User: A lone aromatic residue, a phenylalanine, marks a mostly helical site on the DUF5105 domain-containing protein of Listeria aquatica. What makes a nanobody suit this surface?

The target is MGLRKKKITQLNQKFIAHLKKTTSYTVDVKKESNKEAVVSVNVKGLDLNDKAVQAKTDELVKNVESKITADSTDDEMKKLVNQTSFEMLEYIYLNSPAKKKETKVTLRLKRDEDNHEKWEIKNETEFFEKLYAAFGL

The starting nanobody, numbered sequentially, is QVQLVETGGGLVQAGGSLRLSCATSGFTKGVYQSGWYRQAPGKERELVASIFKSGRILYADSVKGRFTISRDNAKNTISLEMNSLKPDDTAVYYCNIMALFDYNEINWGQGTQVTVSS

Backbone model:
């Protein structure tokens, strides 16, 4: 594993640790029958609109601005913007606090036809898309 | 996404003046630069003037002293006052906004034609 892969792996570990420490969820069963269930997953995810996050964005914008000149090439600009955008993403996902207000994500379940002790997710794609968004991912 | 609408172009005699206006809709977080660009037939699009979030301004050498860029954040508009116009200023003029996380994927609009006759 090269140095770049090791650095990315370490960053992911830090991000997961931050997510686990900062965000939370609860689970409420809203409706249940013999065949179907509706569950609310209530998430306090990362607050990407936090004032400290906004202040960091402003700092990074000022830094980009200070390095751009009339002589800057398109390649130099692209490299600068890419590096700065990565720094911003790193800051956001390692430092954003949790939202104070919950986001409710609905999970719709049905019984497996072959094994009534098992549940299947009816809205799998929608559920996971909304779940990730609720966490700020 | 950001929507950009340019107005104010037209036909003017050499030495004349025009004022271009750019209305924006949709807001992109992380905007660091707004500007005016132009493209003459058969040429590449070039920067004319830009204004940074701080208010710092850059001009192309060819327009310095003749053109003035300004920004009204309350109205989400960017203006270009063009004085002492020359036939070489003939082009389609575009505005654009540059932001973090937006790697040049803003679609250019139709622009506004400026034609300077001798």
């Amino acid at each position: 594993m090269g140095l770049r892969k090791k650095k990315i792996t370490q960053l992911n570990q830090k991000f997961i640790a931050h997510l686990k420490k900062t965000t939370s969820y609860t689970v409420d069963v809203k409706k249940e029958s013999n065949k179907e269930a509706v569950v609310s997953v209530n998430v306090k995810g990362l607050d990407l609109n936090d004032k400290a996050v906004q202040a960091k964005t402003d700092e990074l914008v000022k830094n980009v601005e200070s390095k751009i000149t009339a002589d800057s090439t398109d390649d130099e600009m692209k490299k600068l913007v890419n590096q700065t955008s990565f720094e911003m993403l790193e800051y956001i996902y390692l430092n954003s606090p949790a939202k104070k207000k919950e986001t409710k994500v609905t999970l719709r379940l049905k019984r497996d036809e072959d094994n009534h002790e098992k549940w299947e997710i009816k809205n799998e794609t929608e559920f996971f898309e909304k779940l990730y968004a609720a966490f700020g991912l | 996404q950001v929507q950009l609408v340019e107005t104010g172009g037209g036909l003017v005699q050499a030495g004349g003046s025009l004022r271009l206006s750019c209305a924006t809709s949709g807001f992109t977080k992380g905007v660091y630069q707004s500007g005016w660009y132009r493209q003459a037939p058969g040429k590449e699009r070039e920067l004319v003037a830009s204004i940074f979030k701080s208010g710092r301004i850059l001009y192309a050498d060819s327009v310095k002293g003749r053109f003035t860029i300004s920004r009204d954040n309350a109205k989400n508009t960017i203006s270009l006052e063009m004085n002492s116009l020359k036939p070489d200023d003939t082009a389609v003029y575009y505005c654009n906004i540059m932001a973090l996380f937006d790697y040049n994927e803003i679609n250019w609009g139709q622009g506004t034609q400026v034609t300077v006759s001798s």

Expert: Every structure and binding effect here comes from computation, not measurement. Each mutant is compared with the current lead, initially the starting nanobody, which has no reliably predicted placement on the target.

User: True or false: p.Lys53Val, in CDR2, changes predicted binding very little.

Expert: True. Trading a positive charge for a small hydrophobic group leaves the nanobody without a dependable placement, so there are no contacts to interpret. The starting design stays.

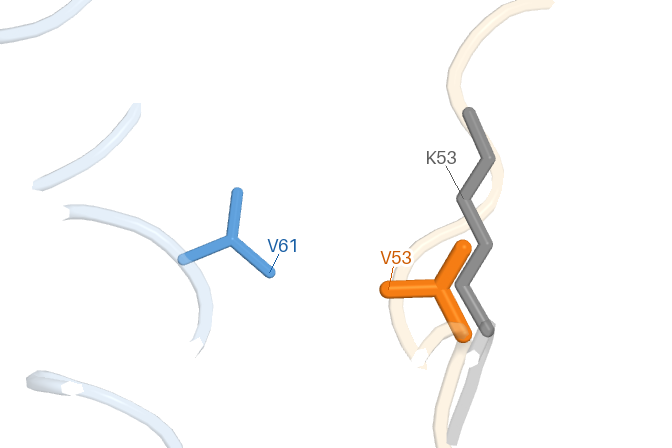
The p.Lys53Val replacement near target Val61, with the old binder overlaid on the new pose, the old side chain gray, the new orange and target residues blue. The close-ups each come from a single predicted structure, whose polar contacts are dashed; some don't hold up in repeat predictions, and the text doesn't count them.

User: Is the mutant with p.Gly30Leu in CDR1 and p.Arg56Phe in CDR2 a stronger predicted binder?

Expert: No, weaker. Both replacements add hydrophobic character, but neither design docks convincingly, so contacts cannot explain the decline. Both are dropped.

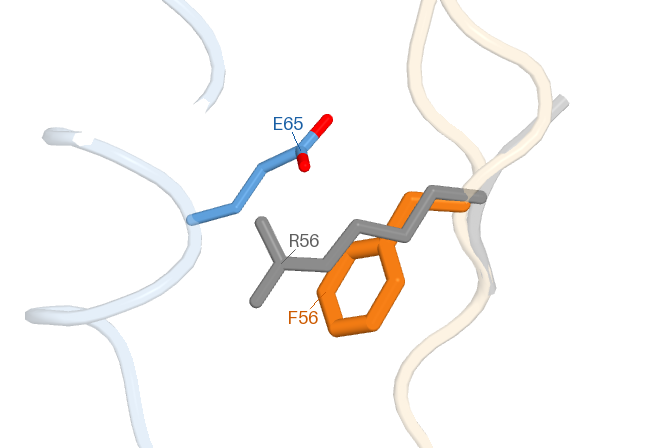
The p.Arg56Phe replacement near target Glu65, with the old binder overlaid on the new pose.

User: Do p.Met98Ile and p.Glu105Gly, both in CDR3, weaken or strengthen the modelled association?

Expert: They strengthen it greatly, and this mutant becomes the current lead. A credible complex appears, with binder Ile98 against the target's Met77, Lys78 and Val81, while Gly105 makes no lasting contact. Branched isoleucine plausibly suits those nonpolar surfaces, including the lysine's hydrocarbon stem. Glycine may remove an awkward charge or let the loop bend, so neither replacement earns sole credit.

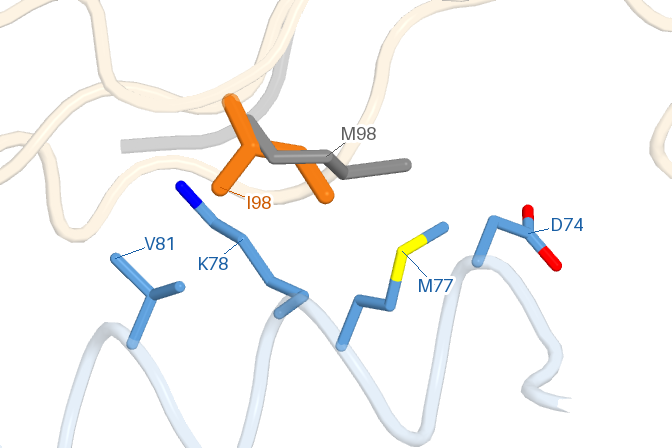
The p.Met98Ile replacement beside target Asp74, Met77, Lys78 and Val81, with the old binder overlaid on the new pose.

User: Tell me whether p.Tyr32Arg in CDR1 with p.Leu100Tyr in CDR3 gains or loses predicted affinity.

Expert: Neither; it is about unchanged, and the current lead stays. Binder Tyr32 lies against the target's Val61, Val64, Glu65, Ile68 and Val81 and hydrogen-bonds to the Glu65 backbone. Arginine keeps only the Val61 packing but forms a salt bridge with Glu65. Tyr100 extends the leucine's contacts with target Val61 and Val81 to Thr84, Ser85 and Met88, while binder Gln33 and Tyr37 lose their packing. Gains and losses may cancel.

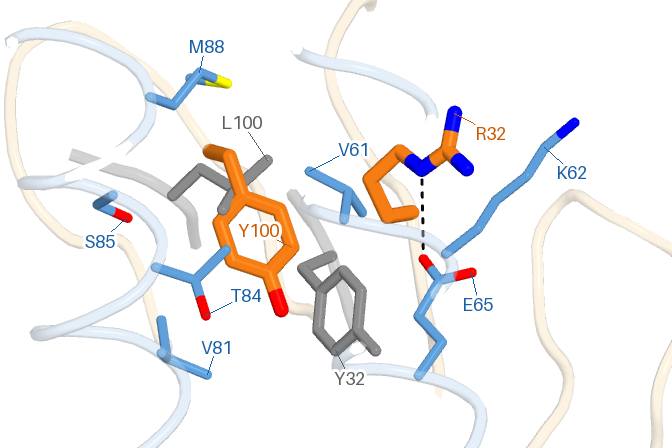
The p.Tyr32Arg and p.Leu100Tyr replacements among target Val61, Lys62, Glu65, Val81, Thr84, Ser85 and Met88.

User: Does p.Tyr32Leu with p.Ser54Asp, in CDR2, make the predicted association less stable?

Expert: Yes, far less stable, so both are discarded. No reliable placement remains. Binder Ser54 hydrogen-bonds to target Glu65 in the current lead, and an aspartate would probably repel that glutamate. Leucine also lacks Tyr32's broad ring and hydroxyl, so either replacement could contribute.

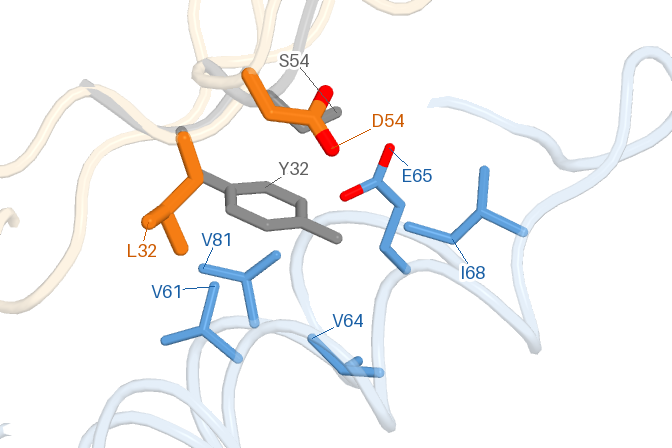
The p.Tyr32Leu and p.Ser54Asp replacements overlaid on the earlier pose, with target Val61, Val64, Glu65, Ile68 and Val81.

User: True or false: p.Leu100Asp with p.Tyr103Lys, in CDR3, changes predicted binding very little.

Expert: False; it deteriorates sharply, the complex becomes uncertain, and neither is kept. Binder Leu100 rests on target Val61 and Val81, while Tyr103 rests on Asn82 and Ser85 and hydrogen-bonds to the Phe86 backbone. Charges in these places would probably shed water without finding compensating partners.

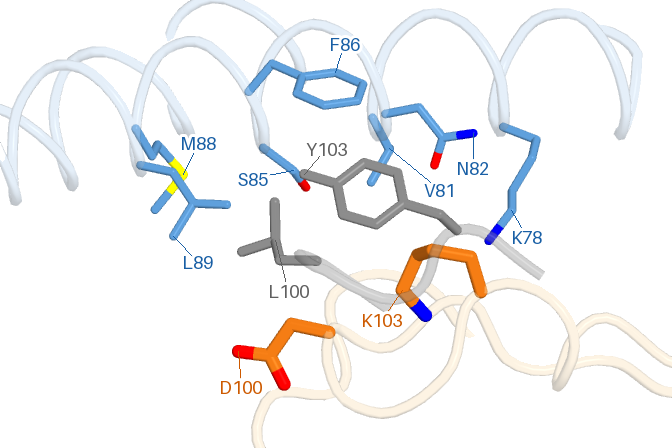
The p.Leu100Asp and p.Tyr103Lys replacements overlaid on the earlier pose, with target residues including Val81, Asn82, Ser85 and Phe86.

User: Is the p.Leu100Phe mutant a stronger predicted binder than the current lead?

Expert: Yes, stronger, and it takes over. The ring retains the leucine's contacts with target Val61 and Val81 and adds Val64, Thr84, Ser85 and Met88. Binder Asp102 also gains a salt bridge with target Lys78. This replacement comes alone, so the gain belongs to it, probably because phenylalanine fills the largely nonpolar patch more fully.

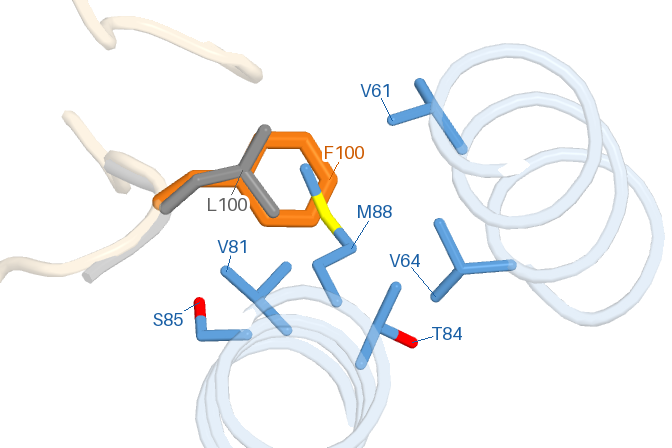
The p.Leu100Phe replacement among target Val61, Val64, Val81, Thr84, Ser85 and Met88.

User: Do p.Ser54Tyr and p.Phe100Asn weaken or strengthen the modelled association?

Expert: They weaken it severely, leaving no trustworthy placement, and both are rejected. Small, polar asparagine is unlikely to cover the patch beneath binder Phe100. Tyrosine may also be too bulky to reproduce Ser54's hydrogen bond with target Glu65.

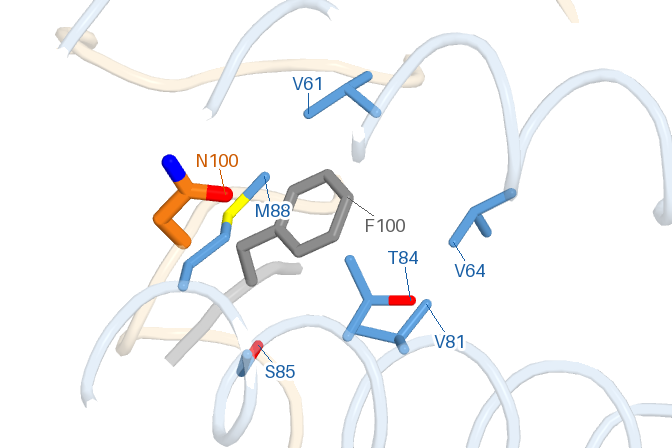
The p.Phe100Asn replacement with target Val61, Val64, Val81, Thr84, Ser85 and Met88.

User: Tell me whether p.Tyr32Phe with p.Tyr103His gains or loses predicted affinity.

Expert: Neither, so the current lead stands. Binder Phe32 gives up the hydrogen bond and the contact with target Val61 but still covers Val64, Glu65, Ile68 and Val81, suggesting that the hydroxyl is dispensable. Binder Tyr103 only grazes target Leu89 in the current lead, so little seems lost when histidine makes no persistent contact.

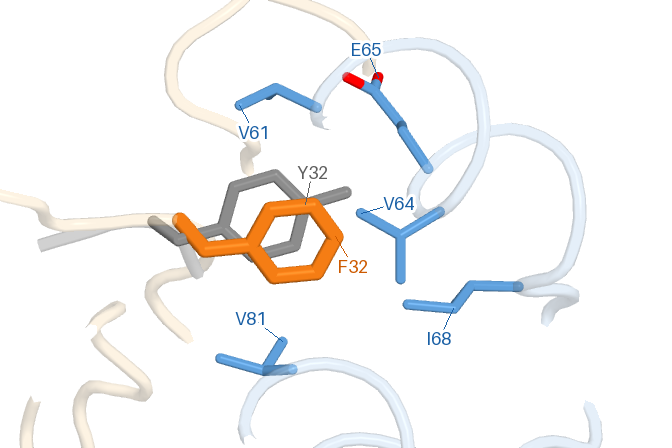
The p.Tyr32Phe replacement beside target Val61, Val64, Glu65, Ile68 and Val81.

User: Does p.Ala99Ile with p.Tyr103Phe, both in CDR3, make the predicted association less stable?

Expert: No, more stable, and both enter the current lead. Binder Phe103 settles against target Asn82, Ser85, Phe86 and Leu89, perhaps more easily without a hydroxyl to accommodate. Ile99, like the alanine, just brushes target Lys78 and Val81, though an indirect contribution remains possible. In the framework, Arg45 gains a salt bridge with target Asp74, and Leu47 meets Ala70. Binder Asp102 loses its salt bridge, and Tyr32 its Val64 contact and its bond to the Glu65 backbone.

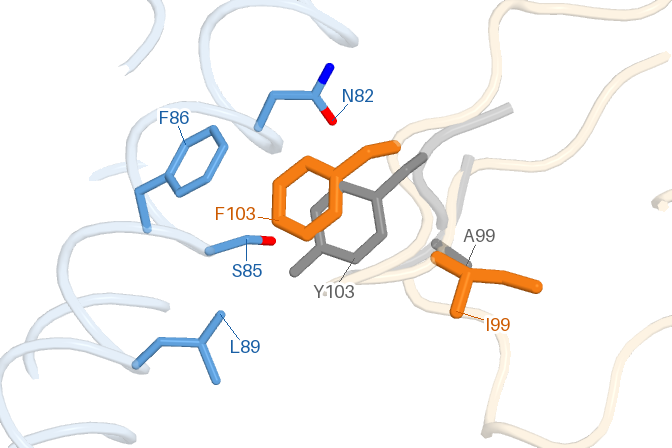
The p.Tyr103Phe and p.Ala99Ile replacements with target Asn82, Ser85, Phe86 and Leu89.

User: True or false: p.Tyr32Phe with p.Ile106Asp, in CDR3, changes predicted binding very little.

Expert: True, and neither is adopted. Binder Phe32 loses the hydrogen bond to target Glu65 but adds packing against Val64 and Ile68. Asp106 abandons the isoleucine's contacts with target Asp74 and Lys78. Nearby backbone hydrogen bonds rearrange, with new ones to target Asn82 and Lys78, which may compensate.

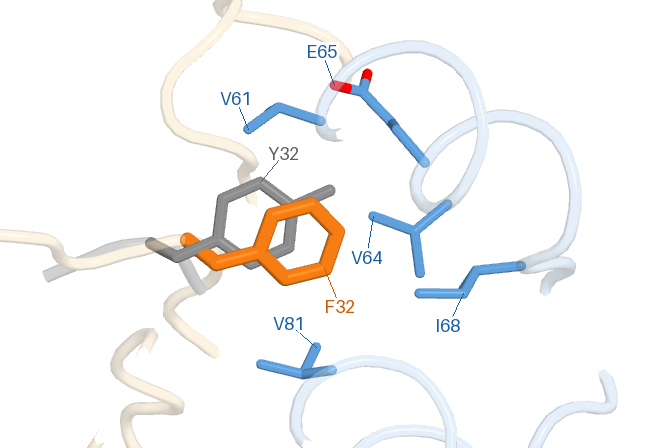
The p.Tyr32Phe replacement among target Val61, Val64, Glu65, Ile68 and Val81.

User: Is the mutant with p.Gln33Ile in CDR1 and p.Ile57Thr in CDR2 a stronger predicted binder?

Expert: No, roughly equivalent, so the current lead remains. Binder Gln33 presses on target Met77, whereas isoleucine only skims Val64, Ile68, Met77 and Val81. Neither residue at binder position 57 engages the target consistently. Binder Leu58 gains a contact, while Tyr32 and Tyr37 lose some. Extra hydrophobicity seems to offer little without a close fit.

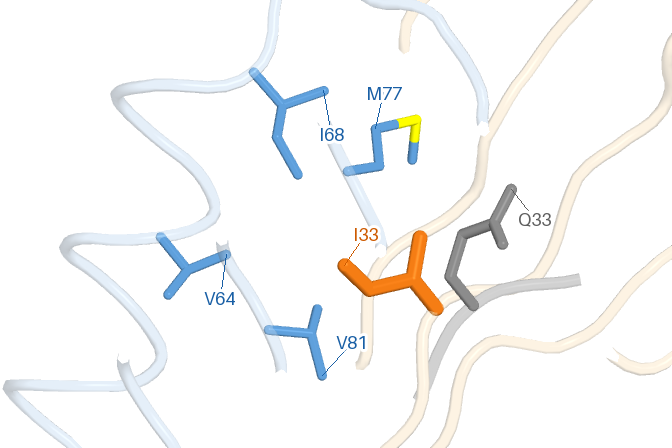
The p.Gln33Ile replacement near target Val64, Ile68, Met77 and Val81.

User: Does p.Ser50Asp, in CDR2, weaken or strengthen the modelled association?

Expert: It weakens it, and serine stays. Both residues make only glancing contact with target Met77, which now meets binder Phe52 instead of Tyr37. The contacts explain little, but a charge beside nonpolar methionine may be poorly hydrated.

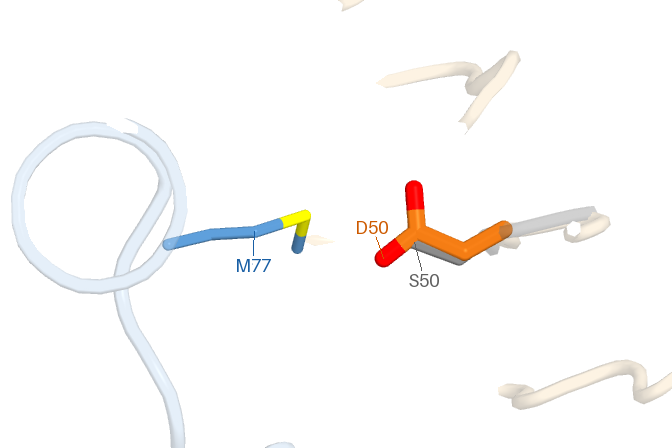
The p.Ser50Asp replacement beside target Met77.

User: Tell me whether the p.Tyr32Asn mutant gains or loses predicted affinity.

Expert: It loses affinity in the prediction and is set aside. Binder Tyr32 contacts target Val61, Glu65 and Val81 and hydrogen-bonds to Glu65, whereas asparagine scarcely reaches Val61. Binder Phe100 picks up contacts, but Gln33 and Tyr37 lose theirs. Since phenylalanine and arginine are tolerated in paired mutants, lost reach seems a likelier cause than the missing hydroxyl.

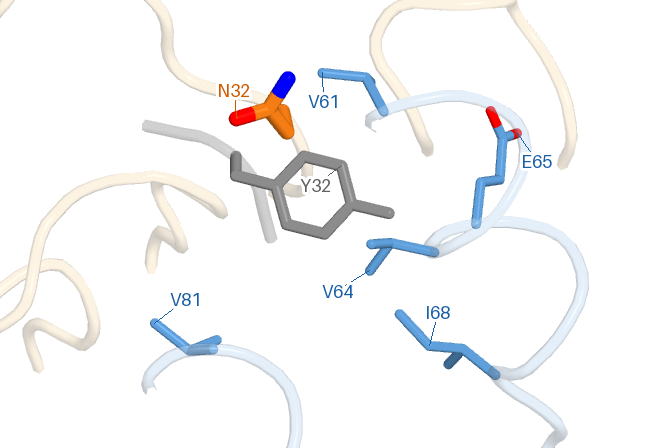
The p.Tyr32Asn replacement with target Val61, Val64, Glu65, Ile68 and Val81.

User: Does p.Tyr59Trp in CDR2 with p.Phe100Tyr make the predicted association less stable?

Expert: Yes, much less stable, and neither is retained. Binder position 59 lightly touches target Ala70 either way. Tyr100 keeps only target Val61 from the phenylalanine's broad patch, although binder Tyr32 regains some contacts. The hydroxyl may fit poorly here, but Tyr100 packs well in the earlier mutant with Arg32, so context or the tryptophan could matter too.

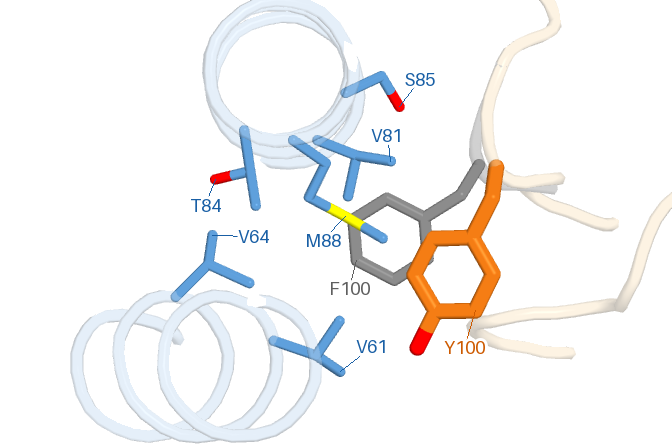
The p.Phe100Tyr replacement with target Val61, Val64, Val81, Thr84, Ser85 and Met88.

User: Which design is best overall?

Expert: The one carrying p.Met98Ile, p.Ala99Ile, p.Leu100Phe, p.Tyr103Phe and p.Glu105Gly. It is predicted to bind far better than the start, with moderate confidence in its interface.

Its sequence is QVQLVETGGGLVQAGGSLRLSCATSGFTKGVYQSGWYRQAPGKERELVASIFKSGRILYADSVKGRFTISRDNAKNTISLEMNSLKPDDTAVYYCNIIIFFDFNGINWGQGTQVTVSS

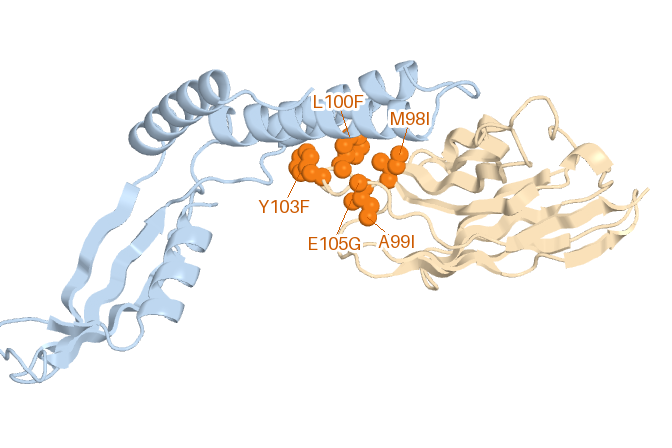
The final complex, with the target pale blue, the binder pale orange and side chains differing from the start as orange spheres.

User: What does this target want from a binder?

Expert: The predictions favor a hydrophobic CDR3 laid along the target's helices: Ile98 against Met77, Lys78 and Val81, Phe100 across Val61, Val64, Val81 and Met88, and Phe103 beside Phe86 and Leu89. Only Phe100's benefit is isolated. Binder Phe101 adds packing, and the loop's backbone hydrogen-bonds to target Lys78 and Ser85.

Around that core, they favor a large side chain at binder position 32, with Ser54 and Arg56 hydrogen-bonding to target Glu65. Binder Phe52 and Leu58 cover target Ile68, while framework Tyr37, Arg45 and Trp108 meet Asp74.

They disfavor asparagine at binder position 32 and aspartate at 50. On the weaker evidence of paired replacements, they also argue against aspartate or tyrosine at 54, lysine at 103, and small polar or charged side chains at 100.